Scientist: The target is LPXTG cell wall anchor domain-containing protein.

Target sequence: MGYLKYTQYVYLLIAVAFIYDGITKLNEPDGTPWLSFLIAGVSVFMFFFRRKFSKKFDDHYKKQ

Starting binder: SPSEEAEAAKLASILRETKMLLTAIGKAATDTARESDDPRAAIETAMEFGGKVVGTKIKDEPKLRNDALGLLSEFNDYLEKALEEILAEIAANQ

The predicted pose of the binder on its target:
């Protein structure tokens, strides 16, 4: 349970890292920046996708 | 030829990365769909996203078109099978 909430933030960390990597590669004509941005985009997608579709994980799970 | 081996190794590396991305997307999609109120929407959203990932790779490296479309086909088949299994499991439990 607590492990899973840290796992979702790992996707965001991966996204930031690969955005930075993509920016450093923008001066290369053969397009490896787009791979880095693609990986970042996948990571952002995974974060929102899990939160949107997983009712058990997302939580308005009421604690009394 | 060494030059041909280097090019083949580069292309194989790109295909491996693409497969790893699709595998990660597929696993997350199926795990999420099993816990979702709308498994079909989750799977279809993931299939659409997988298509975008593959399209980006083909645009970057057109030589990979056939192999990358093969990976996408396998990915879509995996998700369709997973959706059928999820829906059947739900039906069996009613």
């Amino acid at each position: 349970m607590g492990y899973l909430k840290y796992t979702q933030y790992v996707y965001l960390l991966i996204a930031v890292a690969f955005i930075y990597d993509g920016i450093t590669k923008l001066n290369e004509p053969d397009g490896t920046p787009w791979l880095s941005f693609l990986i970042a985009g996948v990571s952002v997608f995974m974060f929102f996708f899990r939160r949107k579709f997983s009712k058990k994980f997302d939580d308005h799970y009421k604690k009394q | 030829s060494p030059s041909e081996e280097a090019e083949a190794a580069k292309l194989a590396s790109i295909l491996r990365e693409t497969k790893m991305l699709l595998t990660a997307i597929g696993k997350a999609a199926t795990d999420t769909a099993r816990e979702s109120d709308d498994p079909r929407a989750a799977i279809e959203t993931a299939m659409e996203f997988g298509g975008k990932v593959v399209g980006t790779k083909i645009k970057d490296e057109p030589k990979l078109r056939n192999d990358a479309l093969g990976l996408l086909s396998e990915f879509n088949d995996y998700l369709e099978k997973a959706l059928e299994e999820i829906l059947a499991e739900i039906a069996a439990n009613q």

All structures and binding changes here are computed, with no measurement to confirm them.

The first variant carries A29R and F49H. Binder Ala29 rests against target Phe49, while the binder's own Phe49 meets target Val42 and Phe45. Do these mutations leave affinity intact?

Colleague: No, predicted affinity drops, and the variant cannot be placed reliably on the target. Both mutations bring polar groups to a greasy surface, which probably repays little of the cost of shedding their water. The starting design remains the template, our best so far.

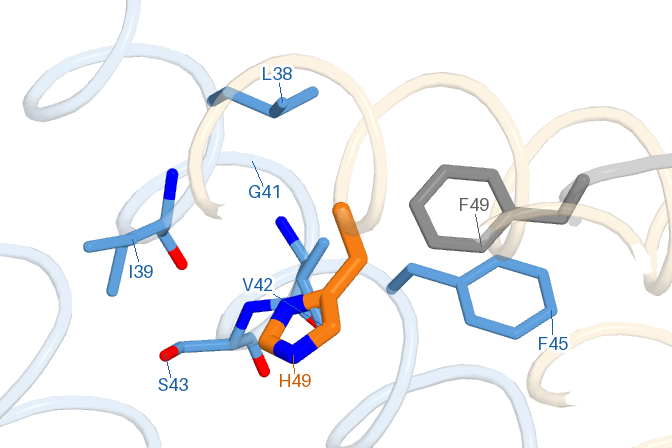
F49H laid onto the template's pose near target Val42 and Phe45, with the old side chain gray, the new one orange and target residues blue. These views use one predicted model apiece and draw its polar contacts as dashes; the discussion ignores those that don't recur across predictions.

Scientist: Binder Ala42, in helix 2, touches target Phe49 and Phe53. If the template acquires A42S, which direction would binding move?

Colleague: Downward, most likely, and the pose becomes uncertain. Serine adds only a hydroxyl, but beside these aromatic rings it may lack a hydrogen-bond partner.

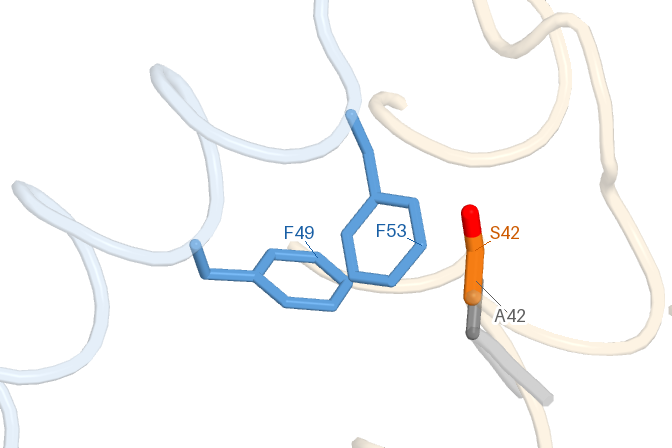
A42S beside target Phe49 and Phe53.

Scientist: Binder Ile25 contacts target Val42, and the binder's loop residue Asp37 forms a salt bridge with target Lys55. How would binding shift with I25V and D37Y?

Colleague: It would likely weaken, with no dependable pose. Valine shortens a hydrophobic side chain and tyrosine removes the negative charge, so either could be responsible.

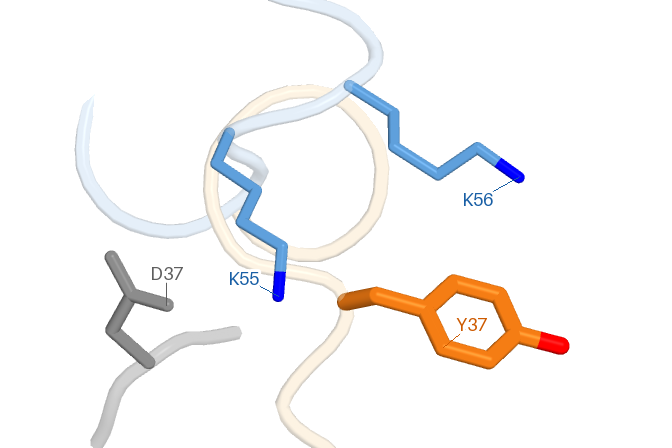
D37Y overlaid on the template's pose, near target Lys55 and Lys56.

Scientist: In binder helix 2, Lys57 grazes target Leu38 and Asp60 grazes target Trp34. Do K57R and D60N leave affinity unchanged?

Colleague: No, predicted affinity actually increases, and this becomes the template. Arg57 settles against target Leu38, and Asn60 against target Trp34. Closer packing may explain the gain, though neither mutation can take the credit alone.

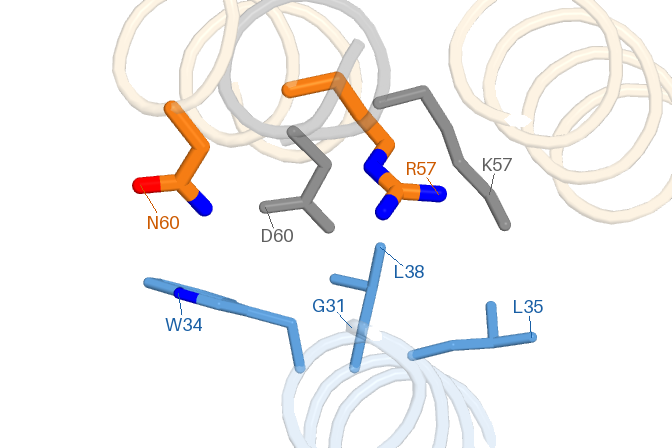
K57R and D60N with target Trp34 and Leu38.

Scientist: Binder Ala29 and Ala42 both meet target Phe49, and Ala42 also meets target Phe53. Suppose the template acquires A29M and A42I: where does binding go?

Colleague: Sharply downward, most likely, and no convincing complex emerges. Both replacements are hydrophobic, so the probable trouble is bulk where the helices approach the rings closely.

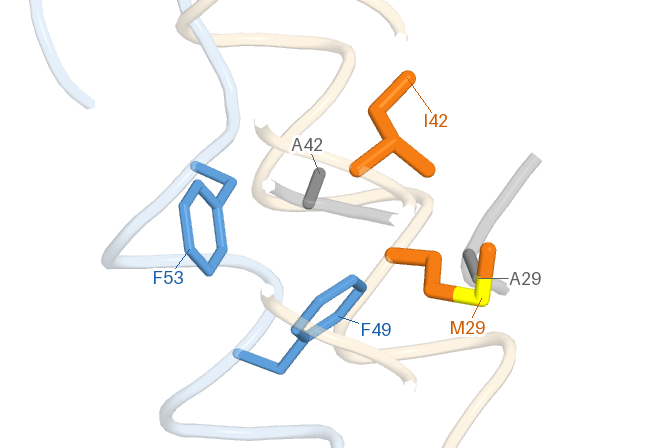
A29M and A42I laid onto the template's pose beside target Phe49 and Phe53.

Scientist: In binder helix 1, Leu21 lies against target Leu38, while Ala28 only brushes target Tyr11, Met46, Phe49 and Arg50. How would binding shift with L21I and A28E?

Colleague: It would probably strengthen, and both mutations carry forward. Ile21 touches target Val42 as well as Leu38. Glu28 hydrogen-bonds to target Tyr11 and forms a salt bridge with target Arg50, apparently using partners that alanine can hardly reach.

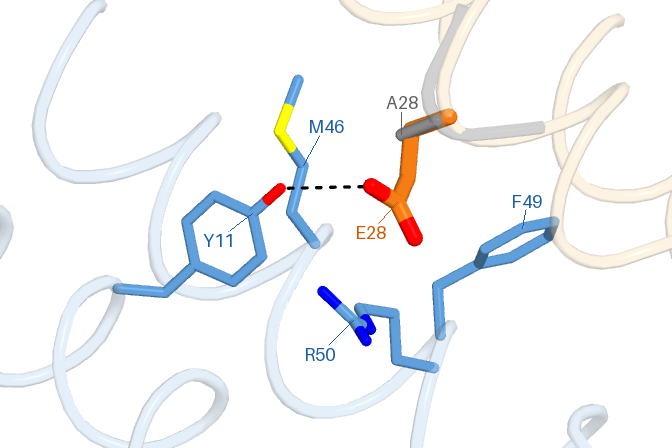
A28E among target Tyr11, Met46, Phe49 and Arg50.

Scientist: Binder Ile21 now spans target Leu38 and Val42. Does reverting it with I21L leave affinity intact?

Colleague: Yes, predicted affinity is about the same, and the template keeps Ile21. Leucine holds target Leu38 and gives up Val42, suggesting that A28E supplies most of the previous gain.

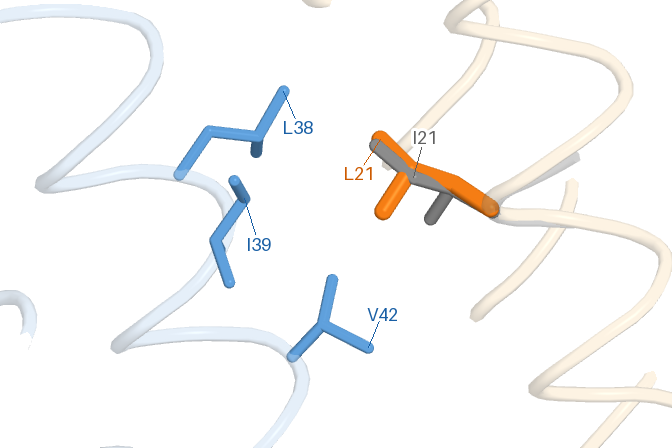
I21L near target Leu38, Ile39 and Val42.

Scientist: Asp38, in the binder's loop, skims target Phe53. If D38F accompanies that same I21L, which way would binding move?

Colleague: Steeply downward, most likely, leaving no trustworthy pose. Since I21L alone changes little, D38F is the likely cause. A large ring might disturb the loop, but aspartate's faint contact doesn't explain so big a loss.

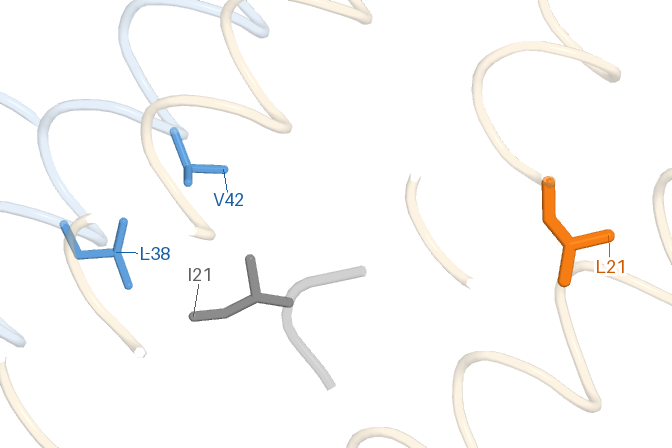
I21L superimposed on the template's pose, with target Leu38 and Val42.

Scientist: Binder Glu28 pairs with target Tyr11 and Arg50, and in this template Asn60 only just reaches target Trp34. How would binding respond to E28W and N60Y?

Colleague: It would probably not shift, so the template stands. Trp28 lies against target Thr7, Gln8, Tyr11, Met46 and Arg50 and hydrogen-bonds to the Met46 backbone. Tyr60 contacts and hydrogen-bonds to target Trp34. Binder Thr32 and Glu35 pick up target Arg50, while binder Thr45 loses target Phe45. The new contacts may simply offset those surrendered.

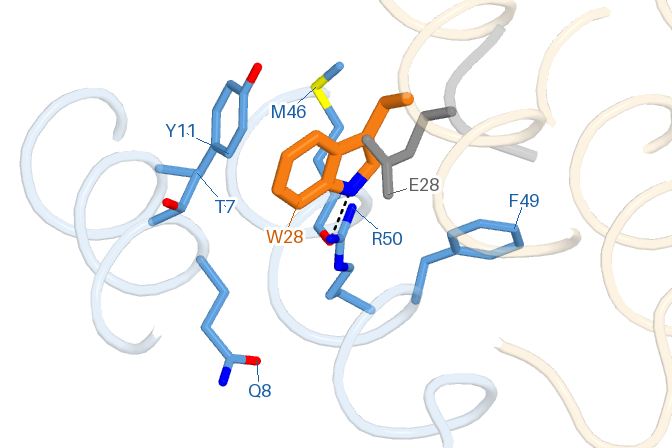
E28W among target Thr7, Gln8, Tyr11, Met46 and Arg50.

Scientist: Glu17, in binder helix 1, leans on target Leu35. Does E17T preserve affinity?

Colleague: Yes, modelled affinity holds, and the template is unchanged. Threonine still touches target Leu35, so that contact seems not to need a charge. Binder Arg57 loses a contact with target Trp34 at no evident cost.

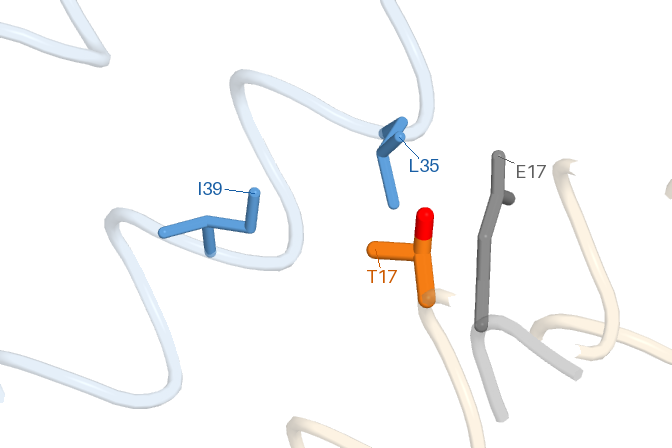
E17T beside target Leu35 and Ile39.

Scientist: Binder Ser36 touches target Phe53 and hydrogen-bonds to its backbone, while binder Thr45 nestles among target Phe45, Phe49 and Phe53. With S36N and T45W, which direction would binding take?

Colleague: Far downward, most likely, with the binder's placement unresolved. Tryptophan may overfill the aromatic cluster, and asparagine may spoil the loop's hydrogen bond. Their effects can't be separated here.

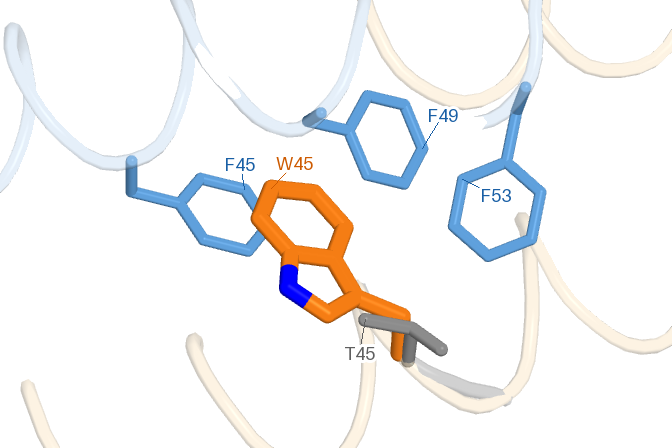
T45W laid onto the template's pose among target Phe45, Phe49 and Phe53.

Scientist: Binder Thr32 meets target Phe49, Phe53 and Ser54, a helical turn from where Glu28 engages target Tyr11 and Arg50. How would binding shift with E28W and T32F?

Colleague: It would likely weaken greatly, and no clear pose remains. Trp28 is tolerated alongside Tyr60, so suspicion falls on Phe32, which probably crowds the target's rings.

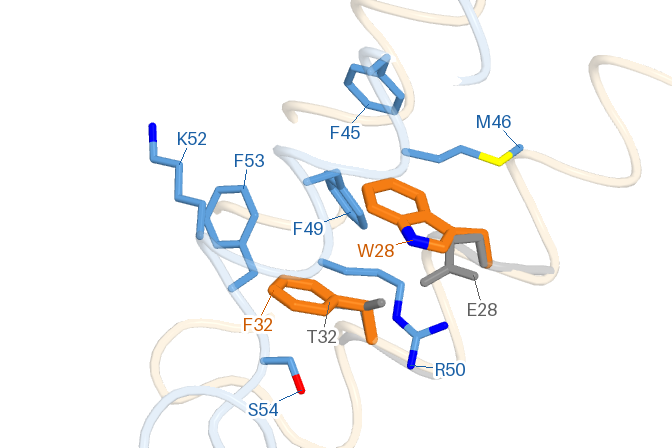
E28W and T32F overlaid on the template's pose, near target Met46, Phe49, Arg50 and Phe53.

Scientist: Binder Ala41 touches target Phe53, and Ala42 touches both that ring and target Phe49. Does affinity survive A41M with A42M?

Colleague: No, predicted affinity plunges, and the complex is poorly defined. Even flexible methionines seem too large for this stretch of helix 2.

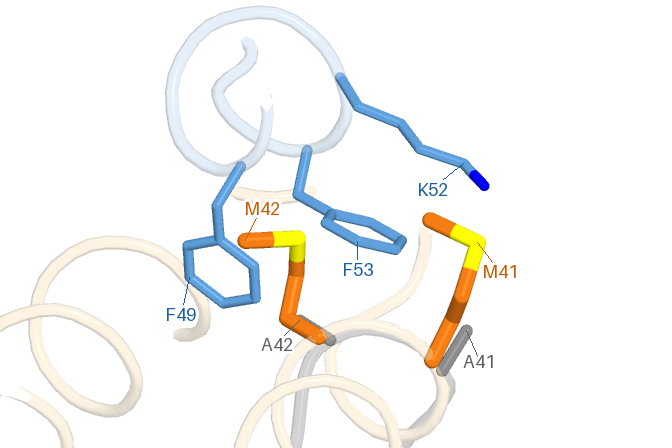
A41M and A42M placed on the template's pose by target Phe49, Lys52 and Phe53.

Scientist: Binder Ala24 has only a glancing contact with target Met46. If the template acquires A24V, plus A42M against those same rings, where would binding move?

Colleague: A long way down, most likely, again without a reliable pose. Val24 may contribute, but every variant replacing Ala42 fares worse, which suggests a site suited to a lone methyl group.

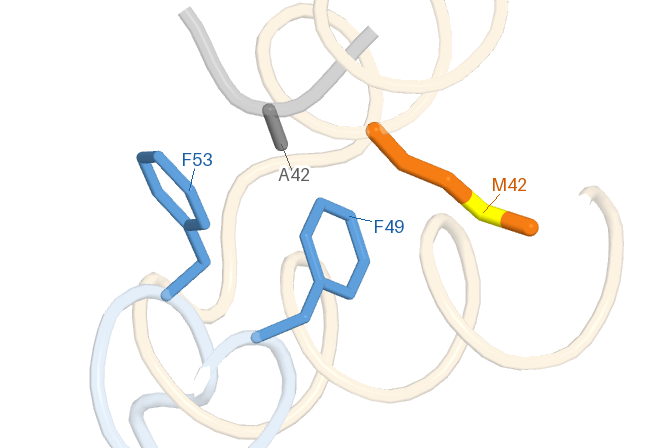
A42M laid onto the template's pose next to target Phe49 and Phe53.

Scientist: Binder Arg57 lies across target Trp34 and Leu38. How would binding shift with R57V?

Colleague: It would probably strengthen greatly, making this the template. Val57 keeps only target Trp34, but other binder residues gain contacts: Ile14 with target Trp34, Ile21 with target Ile39, and Thr56 with target Leu38. Replacing a long, charged side chain with a compact, nonpolar one plausibly lets both helices settle onto this hydrophobic patch.

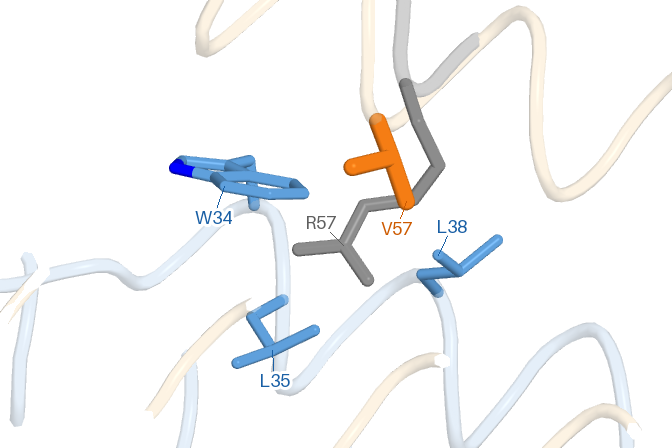
R57V with target Trp34, Leu35 and Leu38.

Scientist: Binder Glu17 still rests on target Leu35. Does E17D leave affinity intact?

Colleague: Yes, expected affinity is much the same, and Glu17 stays. The shorter aspartate also reaches target Leu35, so, as with threonine, the position looks undemanding.

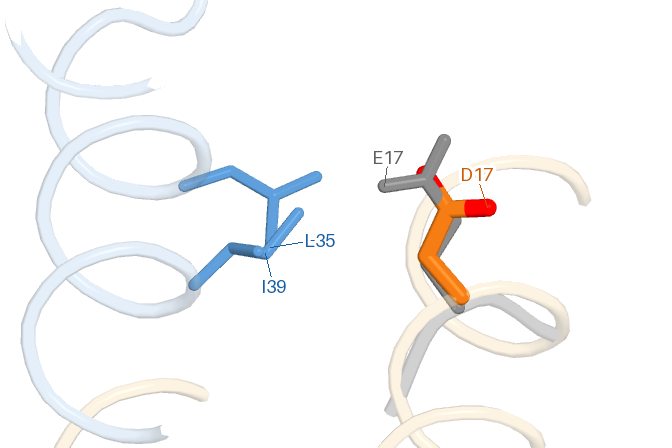
E17D beside target Leu35 and Ile39.

Scientist: Which design comes out best overall?

Colleague: The one carrying L21I, A28E, K57V and D60N relative to the start, which it far surpasses in predicted binding.

Its sequence: SPSEEAEAAKLASILRETKMILTAIGKEATDTARESDDPRAAIETAMEFGGKVVGTVIKNEPKLRNDALGLLSEFNDYLEKALEEILAEIAANQ

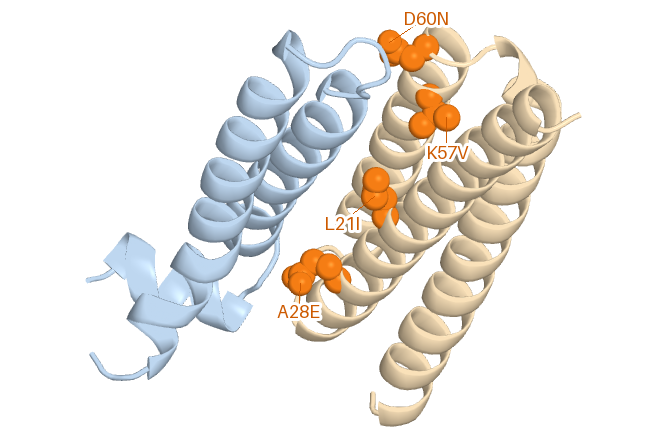
The final complex, with the target pale blue, the binder pale orange and side chains that differ from the start as orange spheres.

Scientist: What does this target want from a binder?

Colleague: The predictions favor a close-fitting, largely nonpolar face. Target Phe49 and Phe53 prefer small binder residues: Ala29, Thr32, Ala41, Ala42 and Thr45. Larger hydrophobics, binder Ile21, Ile25 and Phe49, cover target Val42, while compact Val57 joins Ile14 and Asn60 around target Trp34.

Binder position 28 benefits from reaching target Tyr11 and Met46. Glutamate does so in the final model, although its salt bridge to target Arg50 is absent there. In the binder's loop, Ser36 bonds to the target Phe53 backbone and Asp37 pairs with target Lys55.

The predictions disfavor aromatic replacements in that loop, polar substitutions facing the target's phenylalanines and, above all, added bulk against those rings.